# Mutating an antibody Fv against Cohaesibacter cytochrome c

The target was cytochrome c from Cohaesibacter, possibly just one domain of it: MPLKRSIFFALCLTLSGAALAHQSVKNPAVKARMDGMVTINAAMKNLAQMAKGAAPYQQTTTDSAFKAIIEQSSKVPELFRSRQDDPVSEALPAIWSDFDVFSNKAKALQQAAEKASSAVTDQASLRSAMRAIGVTCKACHDSYRK

The starting Fv, numbered sequentially along each chain, was: VH: QVQLQQSGPGLVKPSGTLSLTCAVSGASIDFGYPWSWVRQSPGRGLEWIGGINFIEDTYYSPSLKSRVTMSVDQPKNQFSLHLTSVTAADTAVYYCARAELRHSYWGQGTLVTVSS VL: DIQLTQSPSSLSVSVGDRVTITCRASQANIKYLAWYQQKPGKAPKLLLYAASSLQSGVPSRFSGSGSGTDFTLTISSLQPEDFATYYCQHHDYKWFFGGGTKVEIK

Predicted starting complex, target first:
């Protein structure tokens, strides 16, 4: 599976095109932001396979995936605190002009993942949690990605 | 570059099943906006058929809901449309598509003719 | 569900004319309103997103506006390449299209 999608969407929510995002990024702060989003996307992909029934539900895999999402989303406000840019970054300036709102949206993702971690015990509850997490990702992405 | 490439037969017999596949390159099928199918009868407007997300939640046009199914093949990065019990009224150009807030991606279109 | 009523259904116009196309939504709070141009044999092309934001590469003669339930696409001075059919769209988890407006040479 090419890395292009995860890089494109993950830059919470800024992502440069495809394989270029992680190879051509020159600013270390921008790279750190993108690496965190890649980790979140990989966890979401693993959860999706169980949610749609393409893999059997496994509680330990699910718990580990949510732990990764919680950890990476908790770092987002600090990773974005300083305005930093890179030619491949898709981050909008609104992140920094409206940083409190941006931070609250990142916290919403973290809170959705924390709720999911405590509540998910089967495929049906996993699907519900992934819808809730998806809403928080989309809300931030619509406001802050080019 | 996100690209959507369609495949599937352009001729289907009445009462048969129309089946189309959309291969996505430049992005993975993931959370976020659904991936959609749209059709356009000759000389007519655009009609949304339905959409599917990465966990296979589906949203179907009410007028087609009883005859439509969709699926995602994540390893192949493809999503598919199946429309059953077709008639001549289903003759149309079919598009796969995705609309994000700031971007729109469309397949090349497939003319599907329903004829004996 | 949302209905988008697009008017007029067709226009007969000349190069240089100002063209106005309206899209009326059956409900308020339209968040994801887009405008598309479609030429025969081609997939629709995005012109404007979020009601008024111009897509990259689209000429500045295209503009969009809207409030509440009423949205407008304007072409300030029609060019020969602008003869096409135009659609409004609301997109979220479900999609709704207007009926289209065919803009033809007079």

All structures and binding effects here came from computation, and none was measured.

## Charged and polar contacts

Step 1 was heavy-chain R102E, and this form was predicted to perform far worse than the running best, at that point the starting design. In CDR-H3, R102 had hydrogen-bonded to the backbone of target D142 and R145. The variant could not be placed reliably on the target. Arginine can donate hydrogen bonds to backbone carbonyls and glutamate cannot, and an acid near target D142 probably added repulsion.

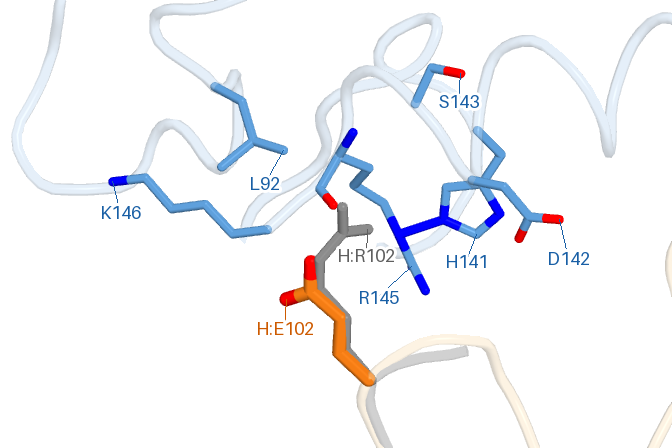
Heavy-chain R102E overlaid on the earlier pose near target D142, R145 and K146, with the old side chain gray, the new one orange and target residues blue. Here and below, any dashes link polar atoms that lie close in one sampled model; some don't hold up in repeat predictions, and the text doesn't count them.

Step 2 paired heavy-chain Y33D and D57F, giving a much weaker predicted hit than the running best. Y33, in CDR-H1, had rested against target K138 and hydrogen-bonded to D142, while D57, in CDR-H2, had formed salt bridges with target R127 and R131. No dependable binding mode emerged. Either putting an acid beside D142 or taking one away from the arginines could have been responsible.

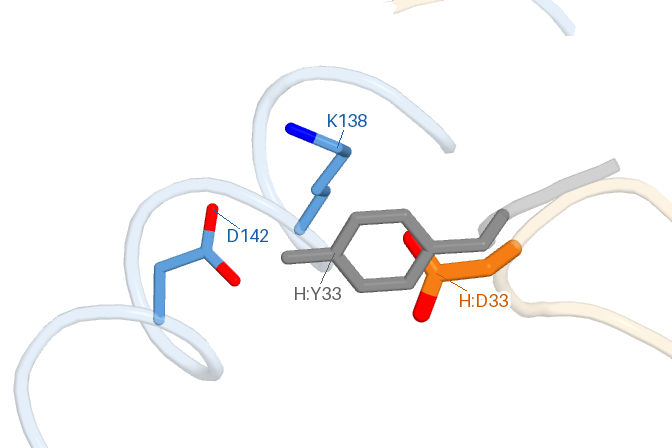
Heavy-chain Y33D superimposed on the earlier pose, with target K138 and D142.

## CDR-H1 and the light-chain loops

Step 3 set heavy-chain S28G plus Y33T against the running best, and computed binding was about the same. Position 28 only grazed target F9 either way. T33 kept the contact with target K138 but lost the hydrogen bond to D142, while the pose moved and heavy-chain F31 reached target H141. That hydrogen bond therefore seemed dispensable here, perhaps because the new packing compensated. Neither mutation was kept.

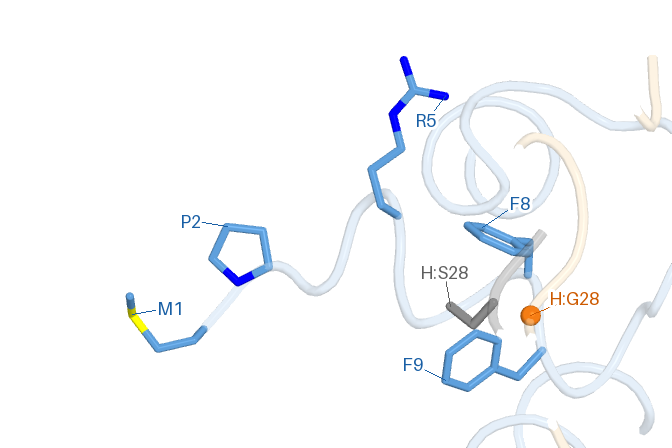
Heavy-chain S28G near target R5, F8 and F9.

Step 4 combined heavy-chain S28R with light-chain Y32F, a form predicted to perform far worse than the running best. S28 had been marginal to the interface, but light-chain Y32, in CDR-L1, had hydrogen-bonded to target K138 and D142. The variant's placement was too uncertain to read contacts from. Phenylalanine lacks the hydroxyl for those bonds, which is a plausible cause, although the bulky new arginine could also have interfered.

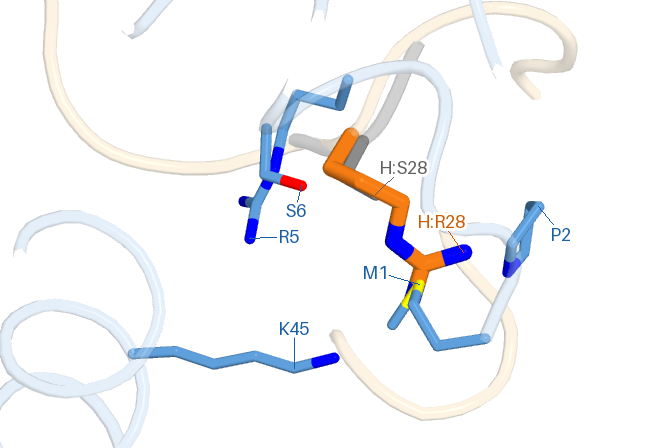
Heavy-chain S28R overlaid on the earlier pose, with target R5, S6 and K45.

Step 5, heavy-chain D30W with light-chain D92W, gave a weaker predicted hit than the running best. Neither aspartate nor tryptophan at position 30 held a lasting target contact. In CDR-L3, the salt bridge from D92 to target K138 gave way to tryptophan packing against that lysine. The pose shifted and heavy-chain Q74 gained a hydrogen bond to target K52, apparently too little to offset what may have been a costly loss of charge pairing.

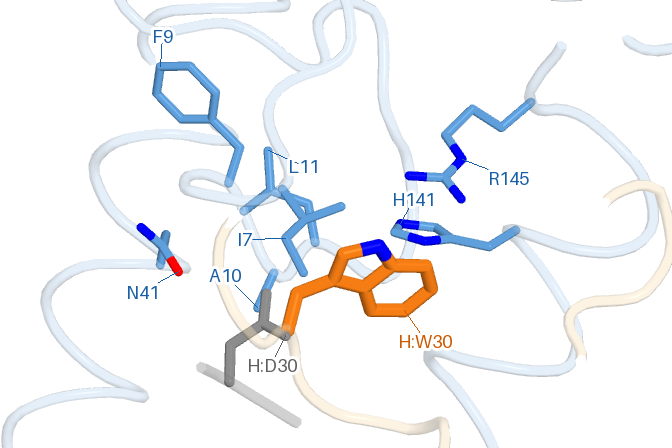
Heavy-chain D30W with target F9, L11, N41 and H141 around it.

Step 6 compared heavy-chain D30F plus G32Y with the running best, and predicted binding was superior, so both were carried forward. Neither original residue had engaged the target steadily. Now F30 lay against target M44, K45 and A48, while heavy-chain Y32 packed against target C137, K138 and H141 and hydrogen-bonded to H141 and R145. Aromatic rings suit such surfaces of methionine, alanine and lysine hydrocarbon, so the added coverage probably helped, though this step could not divide the credit.

The pose also adjusted. Heavy-chain F31 left target M44 and C137, and heavy-chain F54 traded target A48 for G134. Target K52 gained a salt bridge from heavy-chain E56 and a hydrogen bond from Q74.

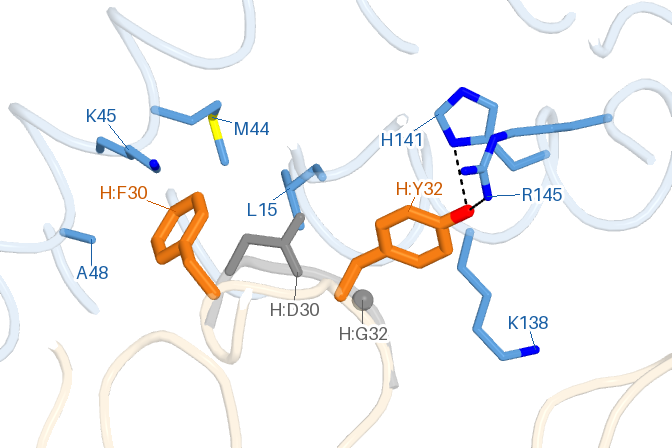
Heavy-chain D30F and G32Y with target M44, K45, A48, K138, H141 and R145.

Step 7 was light-chain H91S, which was predicted to perform on a par with the running best and was not adopted. Neither side chain at this CDR-L3 position made a persistent target contact. The pose moved, but there was no direct interaction to lose or gain.

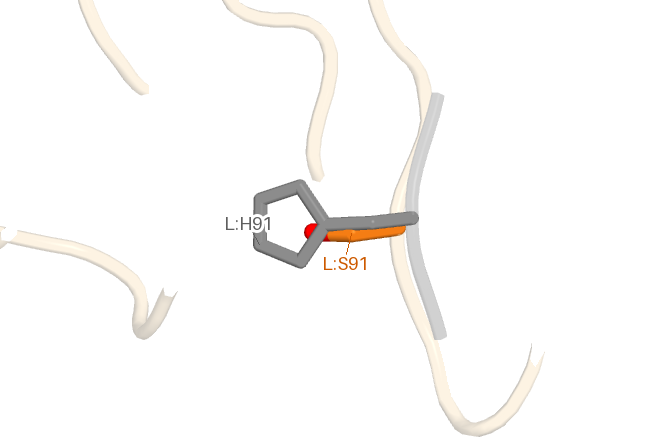
Light-chain H91S, with no target residue close enough to be drawn.

## CDR-H2 and its neighbouring loops

Step 8, heavy-chain D57G, gave a much weaker predicted hit than the running best. The salt bridges to target R127 and R131 disappeared, leaving glycine just brushing R127 in an altered pose. As a lone mutation, this was good evidence that the aspartate mattered, most likely because its carboxylate complemented the neighbouring arginines. It also offered a possible explanation for step 2.

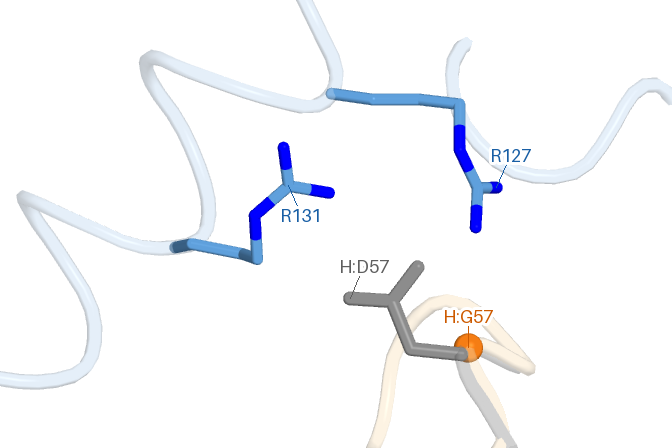
Heavy-chain D57G beside target R127 and R131.

Step 9 tested heavy-chain Y32L plus I55V, and computed binding was markedly inferior to the running best. In a shifted pose, L32 kept target C137 and K138 and reached L11 and G134, but lost the tyrosine's packing on H141 and its hydrogen bonds. V55 retained the backbone hydrogen bond to target R127 and packing on M130, but lost isoleucine's packing against A48, A51 and R127. Both replacements were smaller, so a poorer fit at either site may have contributed.

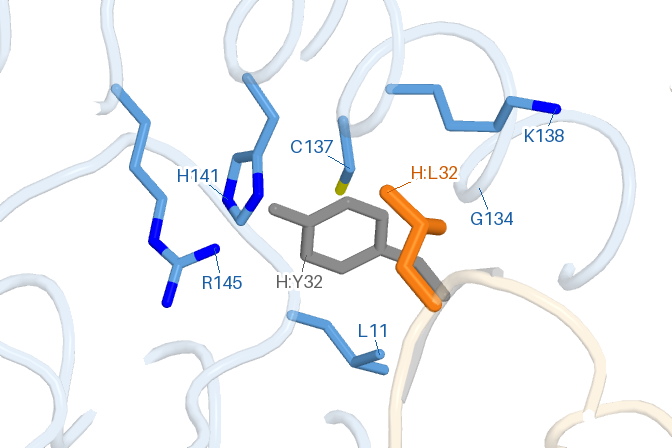
Heavy-chain Y32L among target L11, G134, C137, K138, H141 and R145.

Step 10 was heavy-chain A99V, which was predicted to perform better than the running best and took its place. Neither residue at this CDR-H3 position touched the target consistently. The pose shifted, and heavy-chain Y32 even lost its hydrogen bond to target H141, so the contacts did not explain the gain. Valine may have supported the loop's shape, but that is conjecture.

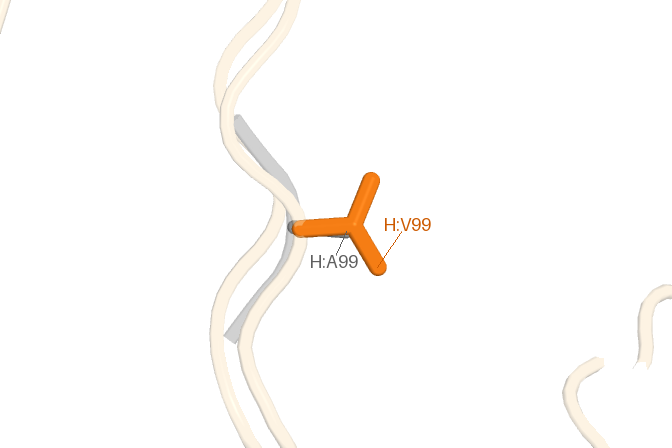
Heavy-chain A99V, with no target residue within drawing range.

## The K138 to R145 stretch and the M130 patch

Step 11, heavy-chain F31S with light-chain Y93W, gave a predicted hit comparable to the running best, and neither mutation was retained. F31 had only skimmed target R145, and serine made no stable contact. Light-chain position 93 had none before or after. As the pose moved, heavy-chain Y32 gained packing on target M44 and lost its hydrogen bond to R145. By this stage, the ring at position 31 seemed expendable.

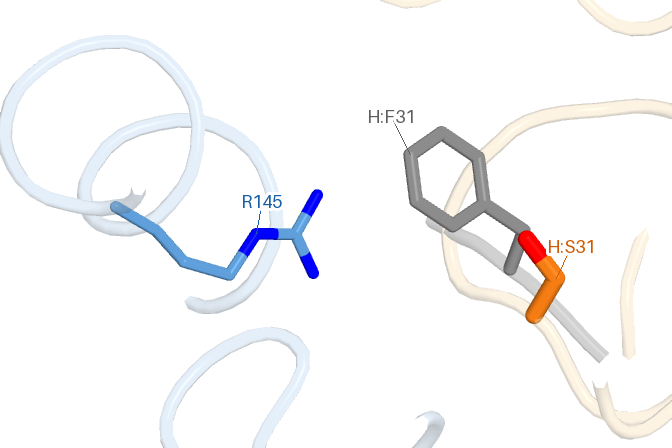
Heavy-chain F31S near target R145.

Step 12 set heavy-chain Y32E plus L101D against the running best, and predicted binding was inferior. E32 kept the contacts with target K138 and H141, hydrogen-bonded to H141 and formed a salt bridge with R145, against which heavy-chain F31 now also packed. However, L101 in CDR-H3 had leaned on target D142, and D101 put a negative charge right beside that acid. Repulsion may have outweighed the new salt bridge, though losing the tyrosine ring could also have hurt.

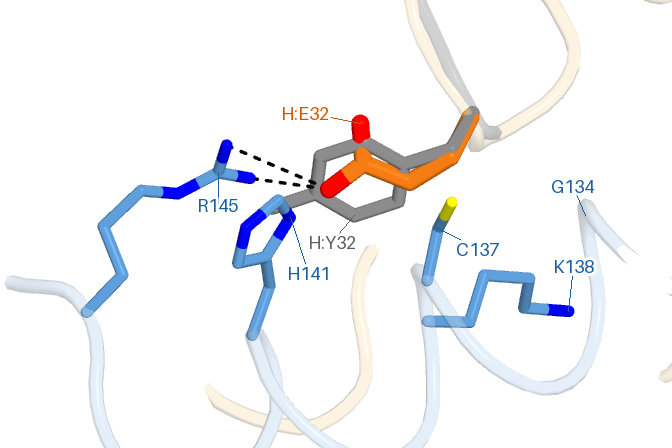
Heavy-chain Y32E with target K138, H141 and R145.

Step 13 combined heavy-chain F54Y and D57Y, a form predicted to perform far worse than the running best. F54 had sat against target M44, M130 and G134, and D57 had paired with R127 and R131. The modelling settled on no trustworthy complex. A hydroxyl might fit that nonpolar patch poorly, but step 8 suggested that losing D57 was damaging enough, so F54Y could not be judged separately.

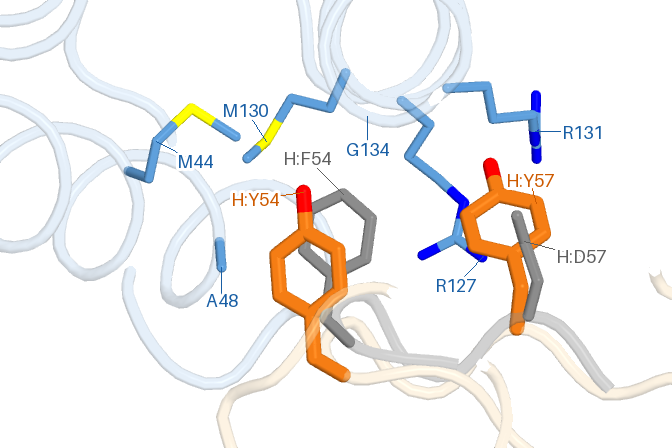
Heavy-chain F54Y and D57Y laid onto the earlier pose, with target M44, R127, M130, R131 and G134.

## The M44 helix and D142

Step 14, heavy-chain F30G, gave a much weaker predicted hit than the running best. Glycine kept none of the ring's packing against target M44, K45 and A48. The pose changed, and heavy-chain Y32 lost its hydrogen bond to target R145. This single mutation pointed to F30 as an anchor, although glycine's flexibility may also have loosened the loop.

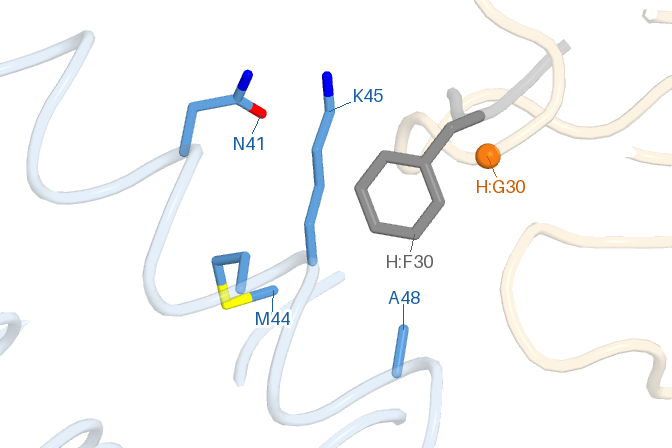
Heavy-chain F30G facing target N41, M44, K45 and A48.

Step 15 compared heavy-chain F31S plus L101V with the running best, and computed binding was superior, so both were carried forward. S31 gave up the faint contact with target R145, while V101 packed against D142 as leucine had. In the adjusted pose, heavy-chain Y32 reached target M44, Y33 gained a hydrogen bond to the backbone of D142, and D57 packed against R131.

In exchange, heavy-chain F30 lost target A48, Y32 lost its bond to R145, and I55 lost its packing on R127. The smaller side chains may have let the loops seat better. F31S had also appeared in the neutral step 11, but neither mutation was tested alone.

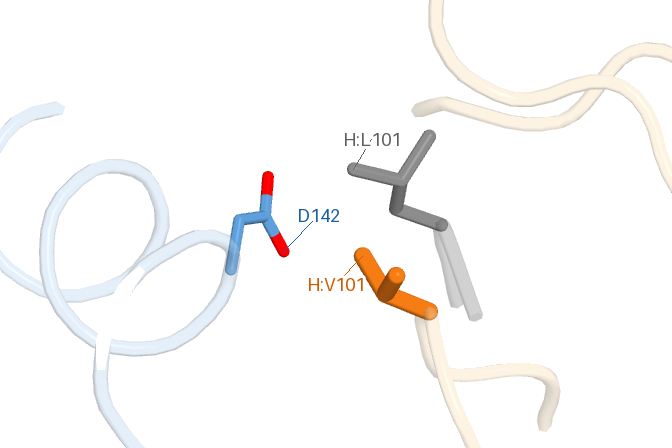
Heavy-chain L101V next to target D142.

Step 16 was heavy-chain F30D, restoring the starting residue, and it was predicted to perform far worse than the running best. F30 had covered target N41, M44 and K45, whereas aspartate scarcely reached K45. With the pose displaced, heavy-chain Y32 regained its hydrogen bond to target H141 but left M44, Y33 lost its bond to the D142 backbone, and E56 lost its salt bridge with K52. Despite the nearby lysine, this site seemed to favor nonpolar packing over an acid.

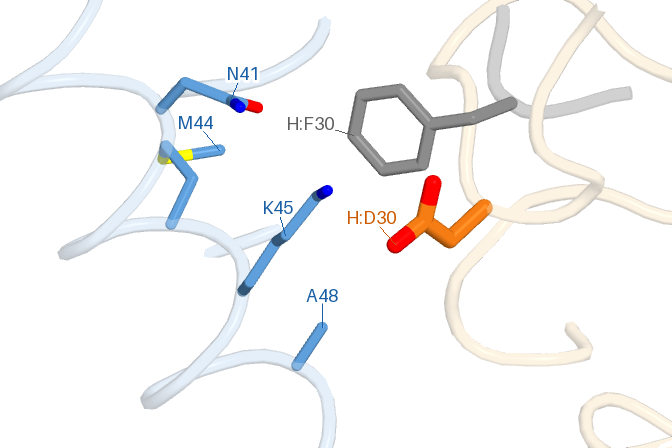
Heavy-chain F30D alongside target N41, M44, K45 and A48.

Step 17, heavy-chain F30Y with Y33W, gave a weaker predicted hit than the running best. Y30 stayed on target M44 and K45 and added a hydrogen bond to the M44 backbone, but lost N41. W33 kept target K138 and a hydrogen bond to D142 and reached H141 and R145, while losing the packing on D142 and the bond to its backbone. Either larger side chain may have fitted less well despite the new contacts.

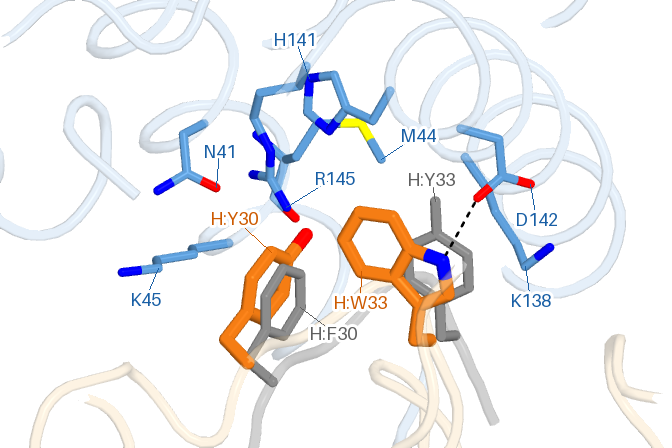
Heavy-chain Y33W and F30Y with target N41, M44, K45, K138, H141, D142 and R145.

## The interface as a whole

The overall best design came from step 15, carrying heavy-chain D30F, F31S, G32Y, A99V and L101V with an unchanged light chain. It was predicted to bind far better than the start, with a confidently modelled interface.

Its sequence was: VH: QVQLQQSGPGLVKPSGTLSLTCAVSGASIFSYYPWSWVRQSPGRGLEWIGGINFIEDTYYSPSLKSRVTMSVDQPKNQFSLHLTSVTAADTAVYYCARVEVRHSYWGQGTLVTVSS VL: DIQLTQSPSSLSVSVGDRVTITCRASQANIKYLAWYQQKPGKAPKLLLYAASSLQSGVPSRFSGSGSGTDFTLTISSLQPEDFATYYCQHHDYKWFFGGGTKVEIK

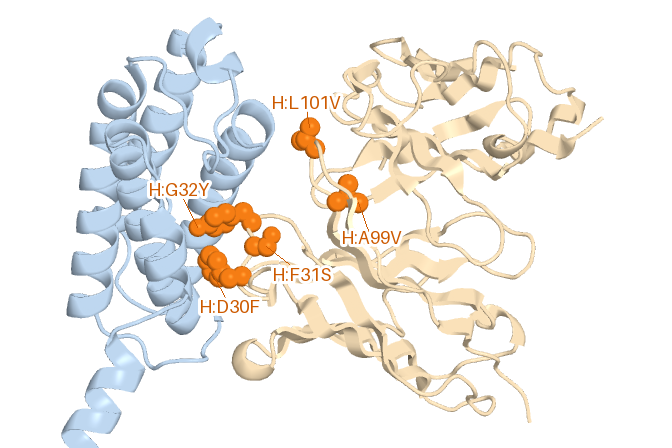
The whole final complex, with the target pale blue, the binder pale orange and side chains that differ from the start as orange spheres.

The predictions favored nonpolar coverage flanked by matched charges. Single mutations gave the clearest support for heavy-chain F30 against the target's M44 helix, D57 facing target R127 and R131, and R102 at the backbone of target D142 and R145. Heavy-chain V99 also helped, apparently indirectly.

The remaining preferences rested on paired mutations or modelled contacts. They pointed to tyrosines at heavy-chain 32 and 33 along target C137 to D142, hydrophobic F54 and I55 over target A48 and M130, and a small side chain at heavy-chain 31. Heavy-chain E56, heavy-chain E100 and light-chain D92 supplied acids for target K52, R145 and K138 respectively, and light-chain Y32 offered a hydroxyl to target D142.

The predictions argued against acids near target D142, as at heavy-chain 33, 101 and 102, against removing the acid at heavy-chain 57, and against glycine or aspartate at heavy-chain 30. Extra bulk was no guarantee either, since no variant with an added tryptophan improved predicted binding.